Computed mutation series for a three-helix minibinder against an EnvC-family protein

The target was a murein hydrolase activator EnvC family protein from Brevundimonas sp.; the sequence used may be a single domain of it. Proteins of this family help switch on the enzymes that cut the bacterial cell wall during division. Nothing described here was made or assayed: the structures, contacts and binding outcomes are all computed predictions.

Target sequence: LTPPIDGAPSQRFGRGSTGWRWRADRAEARAPASGRVAFAGPLSGWGQVVILDLGPGWRAVVSGLDEAAVETGDRVADGQVLGRSGADGEIAFELRRDERPIDPAPWLR

Starting binder sequence: SKEELAKELRKIFDKAFEEYKKAGFSKKEQIKLIADLFNELSEKNYKDDDSKEVLFMVFLEIVDKILKLQ

Co-folded model of the target and the binder:
């Protein structure tokens, strides 16, 4: 999987976090793998959220976007831009397997 | 508690999911309607950070269920 944001995350999975988080200033967030957009839209309190269907039992969630660049139903390629953070924003990435979040570290390059 | 809130929210979302399935909505439509419910609850009922986190957790669980049934 490709990390959605370049550089070191500000927080990793564990200690109450269900994924990785990055501080991001108008940064582009990218798809961690090819897949289909299951949902793209605003969720109150979470900014624009993109949920990707990556295959049976696998989903990625990218949240905290100010602007989404994809729509529900789209196919996306590995590394394709999903959207952009706002100024001094925070982007979160959650990898899900079989209806629960998991530590993405073993799967990230 | 967060566990009690999660149980209550799961009941709300499970009931909505069953209704949408019975109404014949597609998976795309079901996810959109679930997201609409999320936004309504977040804005009206669950305003503090801890409640919003639990709401988001449960929302993601129900989306997983909707997609699993394909």
């Amino acid at each position: 999987l490709t990390p959605p944001i370049d550089g070191a995350p500000s927080q990793r999975f564990g200690r109450g976090s269900t994924g990785w988080r990055w501080r991001a200033d108008r940064a582009e967030a990218r798809a961690p793998a090819s897949g289909r957009v299951a949902f793209a839209g605003p969720l109150s309190g979470w900014g624009q959220v993109v949920i990707l269907d990556l295959g049976p039992g696998w989903r990625a969630v990218v949240s905290g976007l100010d602007e989404a660049a994809v729509e529900t139903g789209d196919r996306v390629a590995d590394g394709q831009v999903l959207g952009r953070s706002g100024a001094d924003g925070e982007i979160a990435f959650e990898l899900r397997r079989d209806e629960r979040p998991i530590d993405p570290a073993p799967w990230l390059r | 508690s967060k566990e009690e809130l999660a149980k209550e929210l799961r009941k709300i979302f499970d009931k909505a999911f069953e209704e949408y399935k019975k109404a014949g909505f597609s998976k795309k439509e079901q996810i959109k309607l679930i997201a609409d419910l999320f936004n309504e609850l977040s804005e009206k009922n669950y305003k503090d950070d801890d409640s919003k986190e639990v709401l988001f957790m449960v929302f993601l669980e129900i989306v997983d269920k909707i997609l699993k049934l394909q």

The binder was a 70-residue helical minibinder that met the target through its second and third helices. The modelled site on the target combined two surfaces. One was greasy, formed by strand residues Phe39, Leu43, Trp46, Ile51 and Val61, with Ala38 nearby. The other was charged, with Arg59, Arg96 and Glu99. On helix 2 of the binder, Ile31, Ala35 and Phe38 lay against the greasy surface, while Asn39 and Ser42 hydrogen-bonded to target backbone around Pro42 and Ser44. On helix 3, Phe56, Phe59, Leu60, Val63 and Leu67 supplied further greasy contacts, and Asp64 and Lys68 made salt bridges. Each candidate below was built on the incumbent, the best design up to that point, and compared with it.

1. The first candidate carried I31W + L60H. In the starting design, binder Ile31 on helix 2 packed on target Phe39, and binder Leu60 on helix 3 packed on target Val61 and Arg96. The modelled interface deteriorated sharply, and the starting design remained the incumbent. Trp31 spread over target Ala38, Phe39 and Thr72, while His60 kept the contacts of the leucine. Contacts by binder Lys28, Phe56 and Asp64 were lost elsewhere. A likely reason is that the larger ring and the more polar one both fitted less well than the compact aliphatic side chains, but the pair cannot be separated.

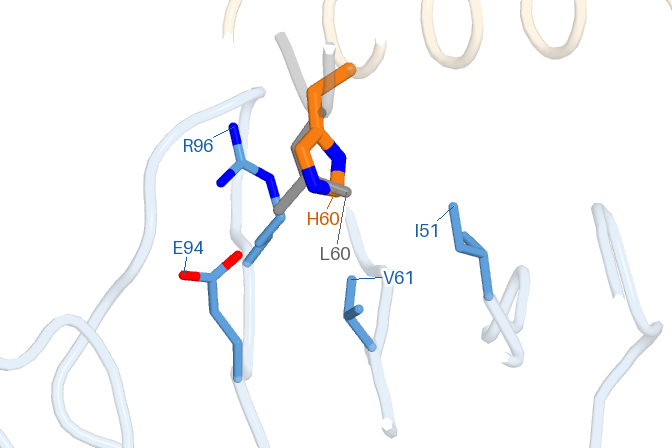
Close-up of L60H, with the old side chain gray, the new one orange, and target residues Ile51, Val61, Glu94 and Arg96 blue. Only one of the repeated predictions is pictured each time, with dashes for its possible hydrogen bonds; a bond that most other predictions lack is treated as absent in the text.

2. The next candidate carried E43D + K68F. Binder Glu43, on helix 2, packed on target Ser44; binder Lys68, near the end of helix 3, formed a salt bridge with target Glu99. The modelled interface was essentially unchanged, so the incumbent was kept. Asp43 hydrogen-bonded to target Ser44, and Phe68 exchanged the salt bridge for packing on target Gly57 and Asp98. Presumably the new contacts roughly offset the lost charge pairing.

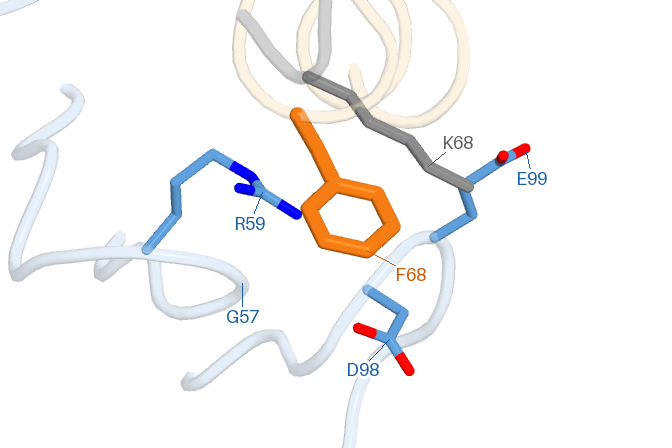
Close-up of K68F, showing target residues Gly57, Arg59, Asp98 and Glu99.

3. I31F + K65R followed. Binder Ile31 packed on target Phe39, whereas binder Lys65 on helix 3 only grazed target Glu99. The modelled interface deteriorated, and the incumbent stood. Phe31 now packed on target Ala38 instead of Phe39, and Arg65 touched Glu99 as lightly as the lysine had. The contact that changed was at position 31, where a bulkier aromatic ring may have suited the space poorly, although the paired design does not prove it.

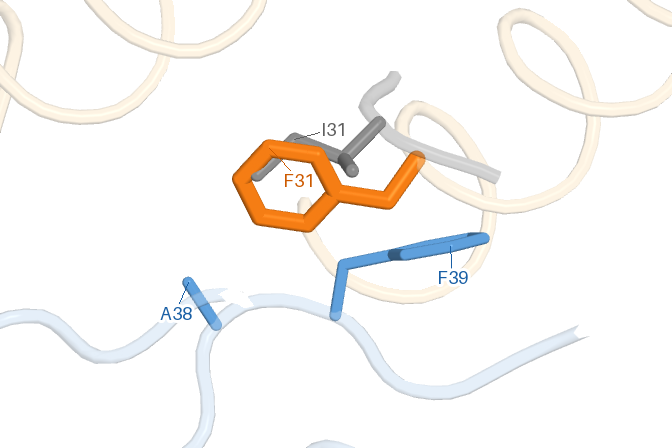
Close-up of I31F, showing target residues Ala38 and Phe39.

4. This candidate combined F59H + L67Q, both on helix 3. Binder Phe59 packed on target Leu43 and Ile51, and binder Leu67 on target Ala38 and Arg59. The modelled interface deteriorated, leaving the incumbent in place. His59 packed on target Phe39 and Leu43; Gln67 packed on target Ala38 and hydrogen-bonded to its backbone. Binder Asp64 also lost its salt bridge with target Arg96. Replacing two greasy side chains with polar ones probably weakened the apolar packing, but the two effects were not resolved.

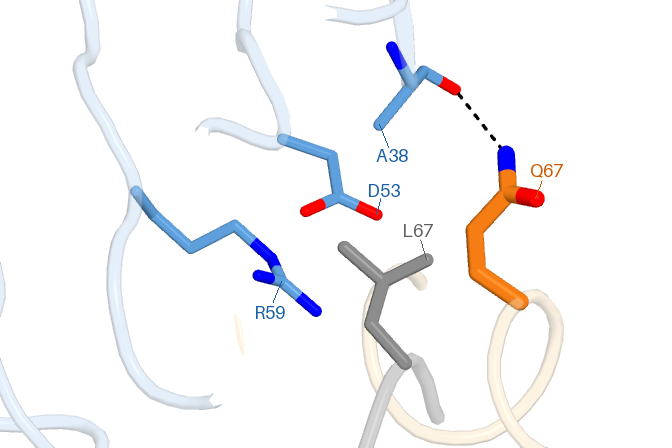
Close-up of L67Q, showing target residues Ala38, Asp53 and Arg59.

5. K11R was tested alone. Binder Lys11 sits on helix 1, away from the site, and had no steady contact with the target. The modelled interface did not change appreciably, and the incumbent was retained. Arg11 made no steady target contact either, and it kept the positive charge, so a neutral result is unsurprising.

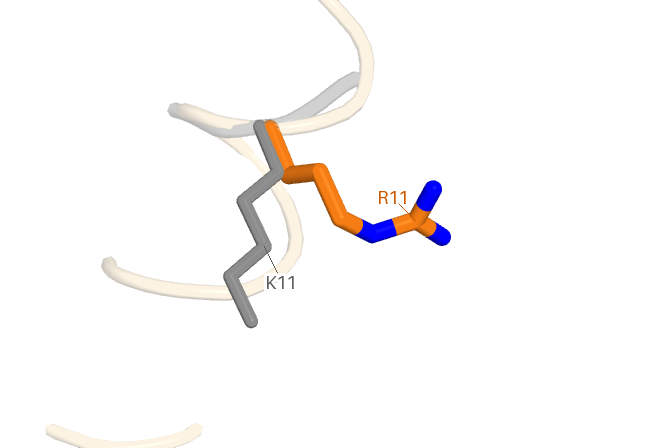
Close-up of K11R, where no target residue is close enough to be drawn.

6. F56E + D64F altered two helix 3 positions. Binder Phe56 packed on target Leu43 and Trp46; binder Asp64 formed salt bridges with target Arg59 and Arg96 and also lay against Glu99. A sharp deterioration of the modelled interface followed, and the incumbent was not replaced. Glu56 kept Trp46, adding a hydrogen bond to it, but lost Leu43. Phe64 packed on target Arg59, Arg96 and Glu99 without any salt bridge. The likely reason is a mismatch of character, with charge placed among greasy residues and a greasy ring among charged ones; the share of each mutation is unknown.

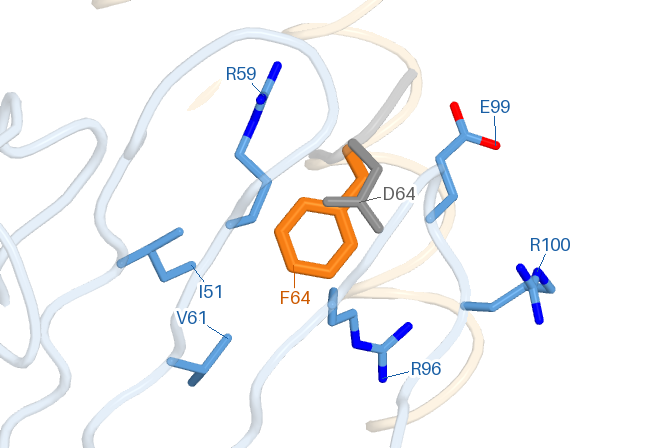
Close-up of D64F, showing target residues Ile51, Arg59, Val61, Arg96, Glu99 and Arg100.

7. F38Y + L67Y came next. Binder Phe38 on helix 2 packed on target Leu43 and Trp46, and binder Leu67 on helix 3 packed on target Ala38 and Arg59. The modelled interface deteriorated sharply, and the incumbent was carried forward unaltered. Tyr38 kept Leu43 and hydrogen-bonded to Trp46, while Tyr67 packed on target Arg36 and Ala38. The whole binder shifted on the target, and the backbone hydrogen bond from binder Ser42 to target Ser44 was lost. The contacts do not show which tyrosine caused the shift.

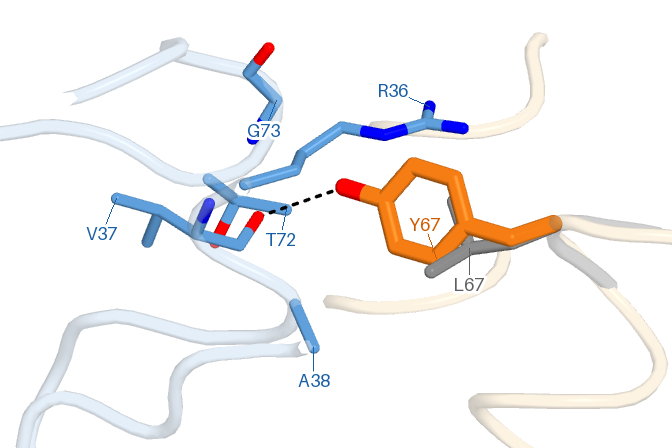
Close-up of L67Y, with the old binder laid onto the new pose and target residues Arg36, Val37, Ala38, Thr72 and Gly73 shown.

8. The mutations here were S42G + Q70N. Binder Ser42 on helix 2 hydrogen-bonded to the backbone of target Ser44; binder Gln70, the final residue, had no steady target contact. The modelled interface held about level, and the incumbent was kept. Gly42 merely brushed target Ser44, Asn70 remained without steady contact, and binder Phe38 gained packing on Ser44. The serine's hydrogen bond therefore seems to have contributed little that could not be made up elsewhere.

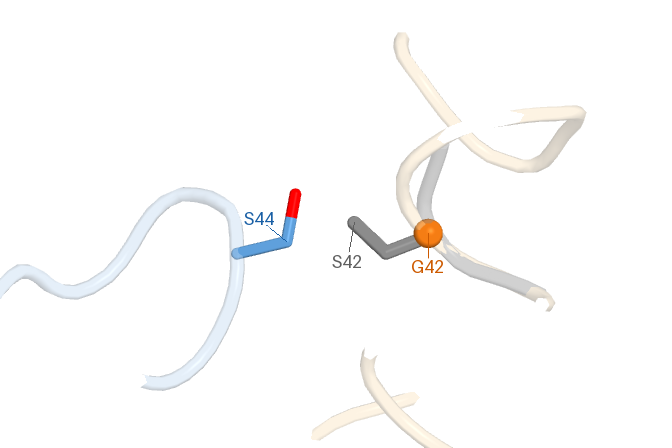
Close-up of S42G, showing target residue Ser44.

9. A35W changed a small residue on helix 2. Binder Ala35 packed on target Phe39. The modelled interface deteriorated sharply, so the alanine stayed. Trp35 reached target Phe39, Gly41, Pro42 and Leu43 and hydrogen-bonded to the backbone of Pro42, but binder Asn39 lost its own hydrogen bond there. More contacts did not mean a better prediction. The side chain was probably too large for the space available.

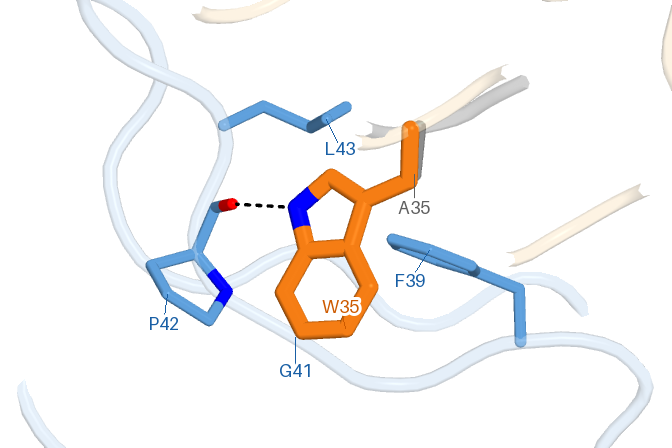
Close-up of A35W, showing target residues Phe39, Gly41, Pro42 and Leu43.

10. D64E + L67F returned to helix 3. Binder Asp64 held salt bridges with target Arg59 and Arg96, and binder Leu67 packed on target Ala38 and Arg59. The modelled interface deteriorated, and neither mutation was adopted. Glu64 still packed on Arg59 but made no salt bridge and sat close to the like charge of target Glu99. Phe67 packed on target Val37, Ala38 and Asp53. Loss of the charge pairing is a plausible cause, though the change at position 67 may have contributed.

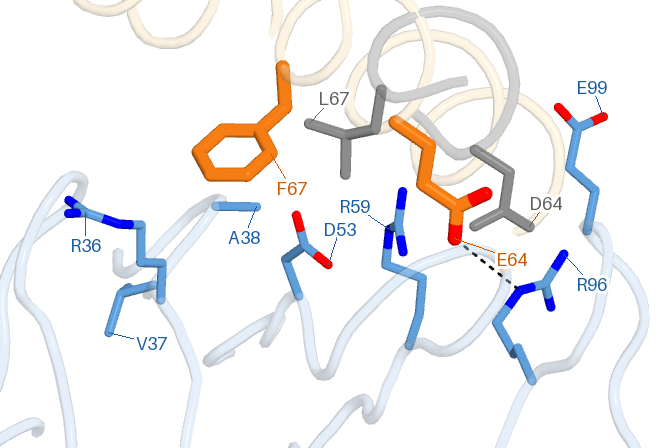
Close-up of D64E and L67F, showing target residues Arg36, Val37, Ala38, Asp53, Arg59, Arg96 and Glu99.

11. F56L was tested alone. Binder Phe56 packed on target Leu43 and Trp46. The modelled interface was practically the same, and the incumbent kept its phenylalanine. Leu56 retained Trp46 but not Leu43, while binder Ser42 gained a hydrogen bond to target Ser44. Leucine is also greasy, which probably explains why it was tolerated.

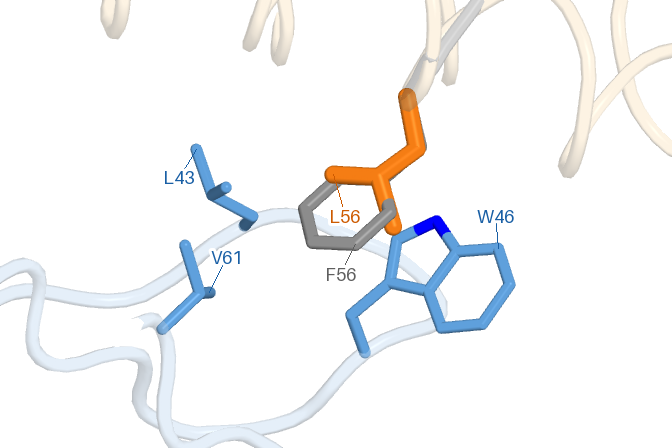
Close-up of F56L, showing target residues Leu43, Trp46 and Val61.

12. K68E reversed the charge near the end of helix 3. Binder Lys68 had paired with target Glu99. The modelled interface improved, and the design with Glu68 became the new incumbent. Glu68 formed a salt bridge with target Arg59, packed on it, and hydrogen-bonded to the backbone of target Gly57. Binder Asp64 gave up some packing on target Arg96. The gain probably came from placing a negative charge beside the arginine.

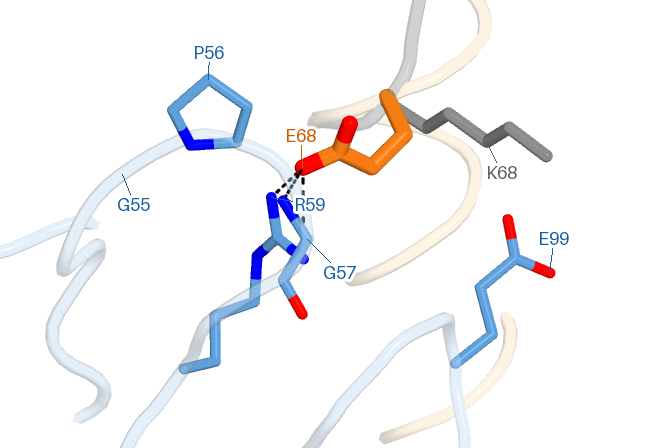
Close-up of K68E, showing target residues Gly55, Pro56, Gly57, Arg59 and Glu99.

13. F56K was built on that new incumbent. Binder Phe56 packed on target Leu43 and Trp46. The modelled interface deteriorated, and the mutation was not carried forward. Lys56 still packed on Trp46 and hydrogen-bonded to the backbone of target Gly45, but it lost Leu43, and binder Phe38 lost Trp46. A charged side chain was probably a poor substitute for a greasy one against this surface.

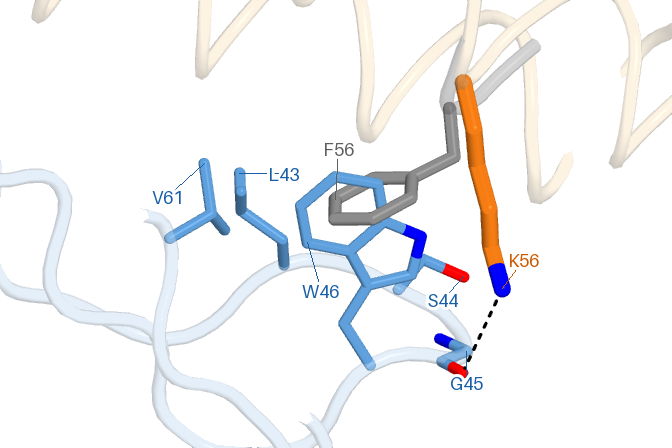
Close-up of F56K, showing target residues Leu43, Ser44, Gly45, Trp46 and Val61.

14. A35Y placed a different aromatic residue at position 35, where binder Ala35 packed on target Phe39. The modelled interface deteriorated, and the incumbent stayed as it was. Tyr35 packed on target Phe39, Pro42 and Leu43 and hydrogen-bonded to the backbone of Pro42. In exchange, binder Asn39 lost both of its backbone hydrogen bonds and binder Phe38 lost target Trp46. As with tryptophan, bulk at this position probably disturbed its neighbours.

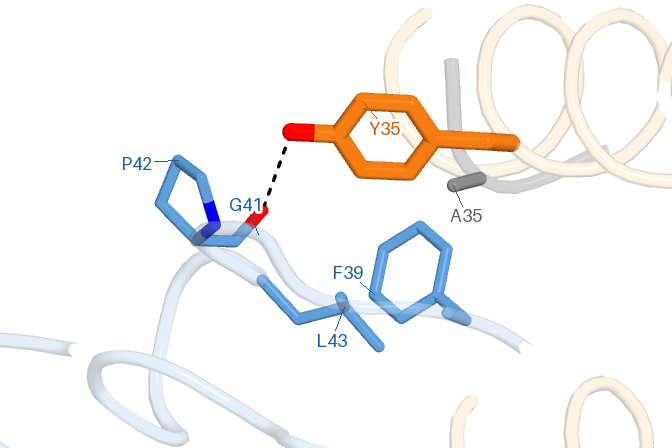
Close-up of A35Y, showing target residues Phe39, Gly41, Pro42 and Leu43.

15. N39G removed a side chain from helix 2. Binder Asn39 hydrogen-bonded to the backbone of target Pro42 and Ser44. The modelled interface deteriorated sharply, and the asparagine was retained. Gly39 only skimmed target Ser44, the binder shifted, and the contacts of binder Ser42 and Glu43 with Ser44 disappeared. Without a side chain, position 39 probably could no longer help hold the helix in place.

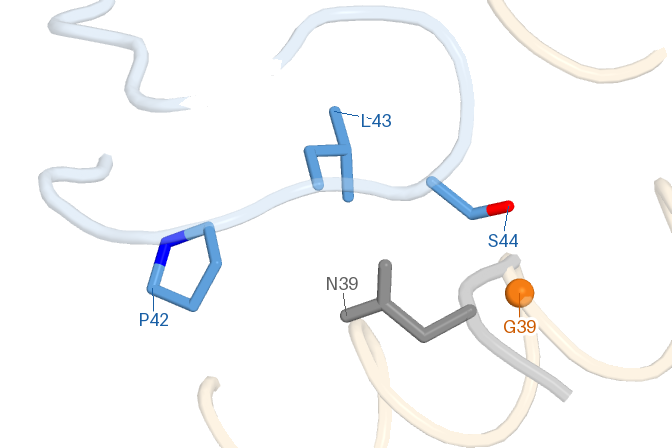
Close-up of N39G, showing target residues Pro42, Leu43 and Ser44.

16. E53K + M57Q altered the first half of helix 3. In the incumbent, binder Glu53 barely met target Trp46, and binder Met57 had no steady target contact. The modelled interface improved, and the double mutant became the new incumbent. Lys53 packed on target Trp46. Gln57 packed on target Thr18 and hydrogen-bonded to target Glu94 and Arg96. Gln57 probably helped by offering a polar group to polar neighbours, but the two mutations were never tested apart.

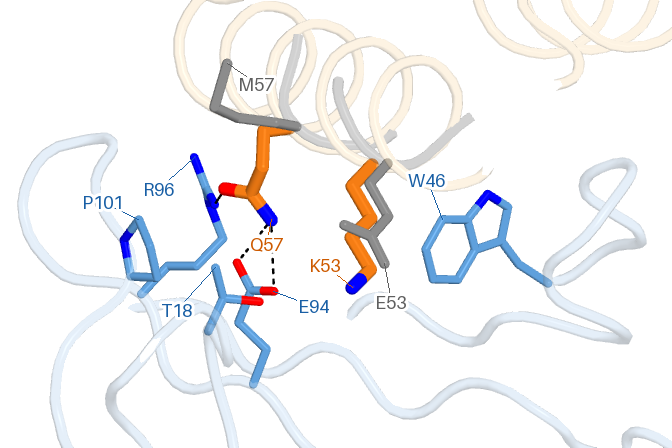
Close-up of M57Q and E53K, showing target residues Thr18, Trp46, Glu94, Arg96 and Pro101.

17. N39M revisited position 39, where binder Asn39 still hydrogen-bonded to the backbone of target Pro42 and Ser44. The modelled interface was neither clearly better nor clearly worse, and the incumbent was kept. Met39 packed on target Leu43 and Ser44, and the hydrogen bond from binder Ser42 to Ser44 was lost. Greasy packing apparently compensated for the missing hydrogen bonds.

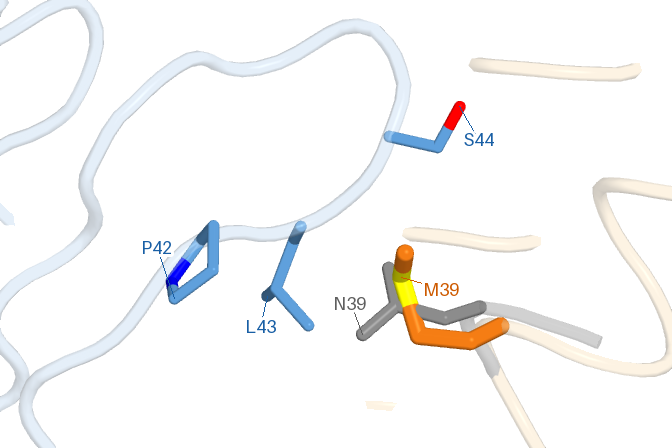
Close-up of N39M, showing target residues Pro42, Leu43 and Ser44.

18. E43R reversed the charge at position 43, where binder Glu43 now made only slight contact with target Ser44. The modelled interface stayed about even, and the mutation was not adopted. Arg43 made equally slight contact, which suggests that charge mattered little here.

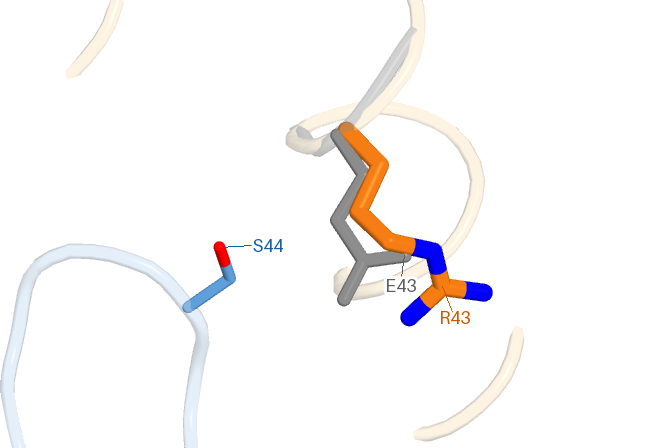
Close-up of E43R, showing target residue Ser44.

The best design overall was therefore the incumbent from paragraph 16, carrying K68E + E53K + M57Q. Its modelled interface was far better than that of the starting design, and its pose was predicted with confidence.

Final binder sequence: SKEELAKELRKIFDKAFEEYKKAGFSKKEQIKLIADLFNELSEKNYKDDDSKKVLFQVFLEIVDKILELQ

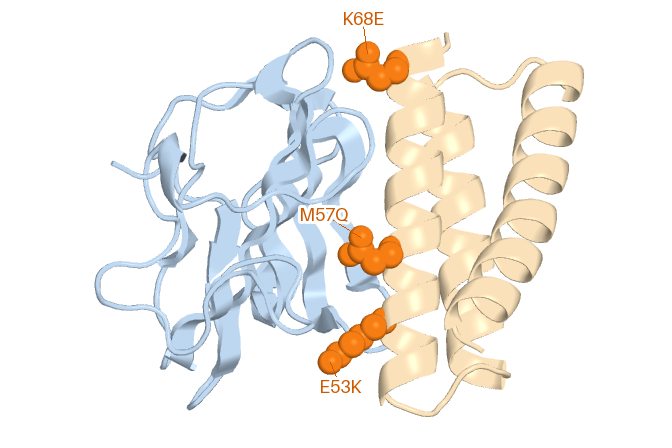
The whole final complex, with the target pale blue, the binder pale orange, and the side chains that differ from the start shown as orange spheres.

Taken together, the predictions favored a binder that matched the greasy and charged parts of this site separately. Against target Leu43 and Trp46, position 56 called for a greasy side chain: phenylalanine and leucine were about equal, while lysine was worse. Position 35 favored a small residue, since both large aromatics did harm despite gaining contacts. Position 39 needed a side chain, but either asparagine or methionine served.

Near target Arg59, the predictions favored a negative charge at position 68, the clearest single improvement. Aspartate at position 64, bridging target Arg59 and Arg96, also appeared worth keeping, although its replacements were tested only alongside other mutations. The same doubt applies to keeping Ile31, Phe38, Phe59, Leu60 and Leu67, whose changes always came in losing pairs. Lys53 and Gln57 were favored as a pair, with credit unassigned.

Positions 11 and 43 tolerated change, and position 42 appeared to as well. The predictions advised against bulk at position 35, a bare glycine at position 39 and a charge at position 56, and against judging a mutation by how many contacts it adds.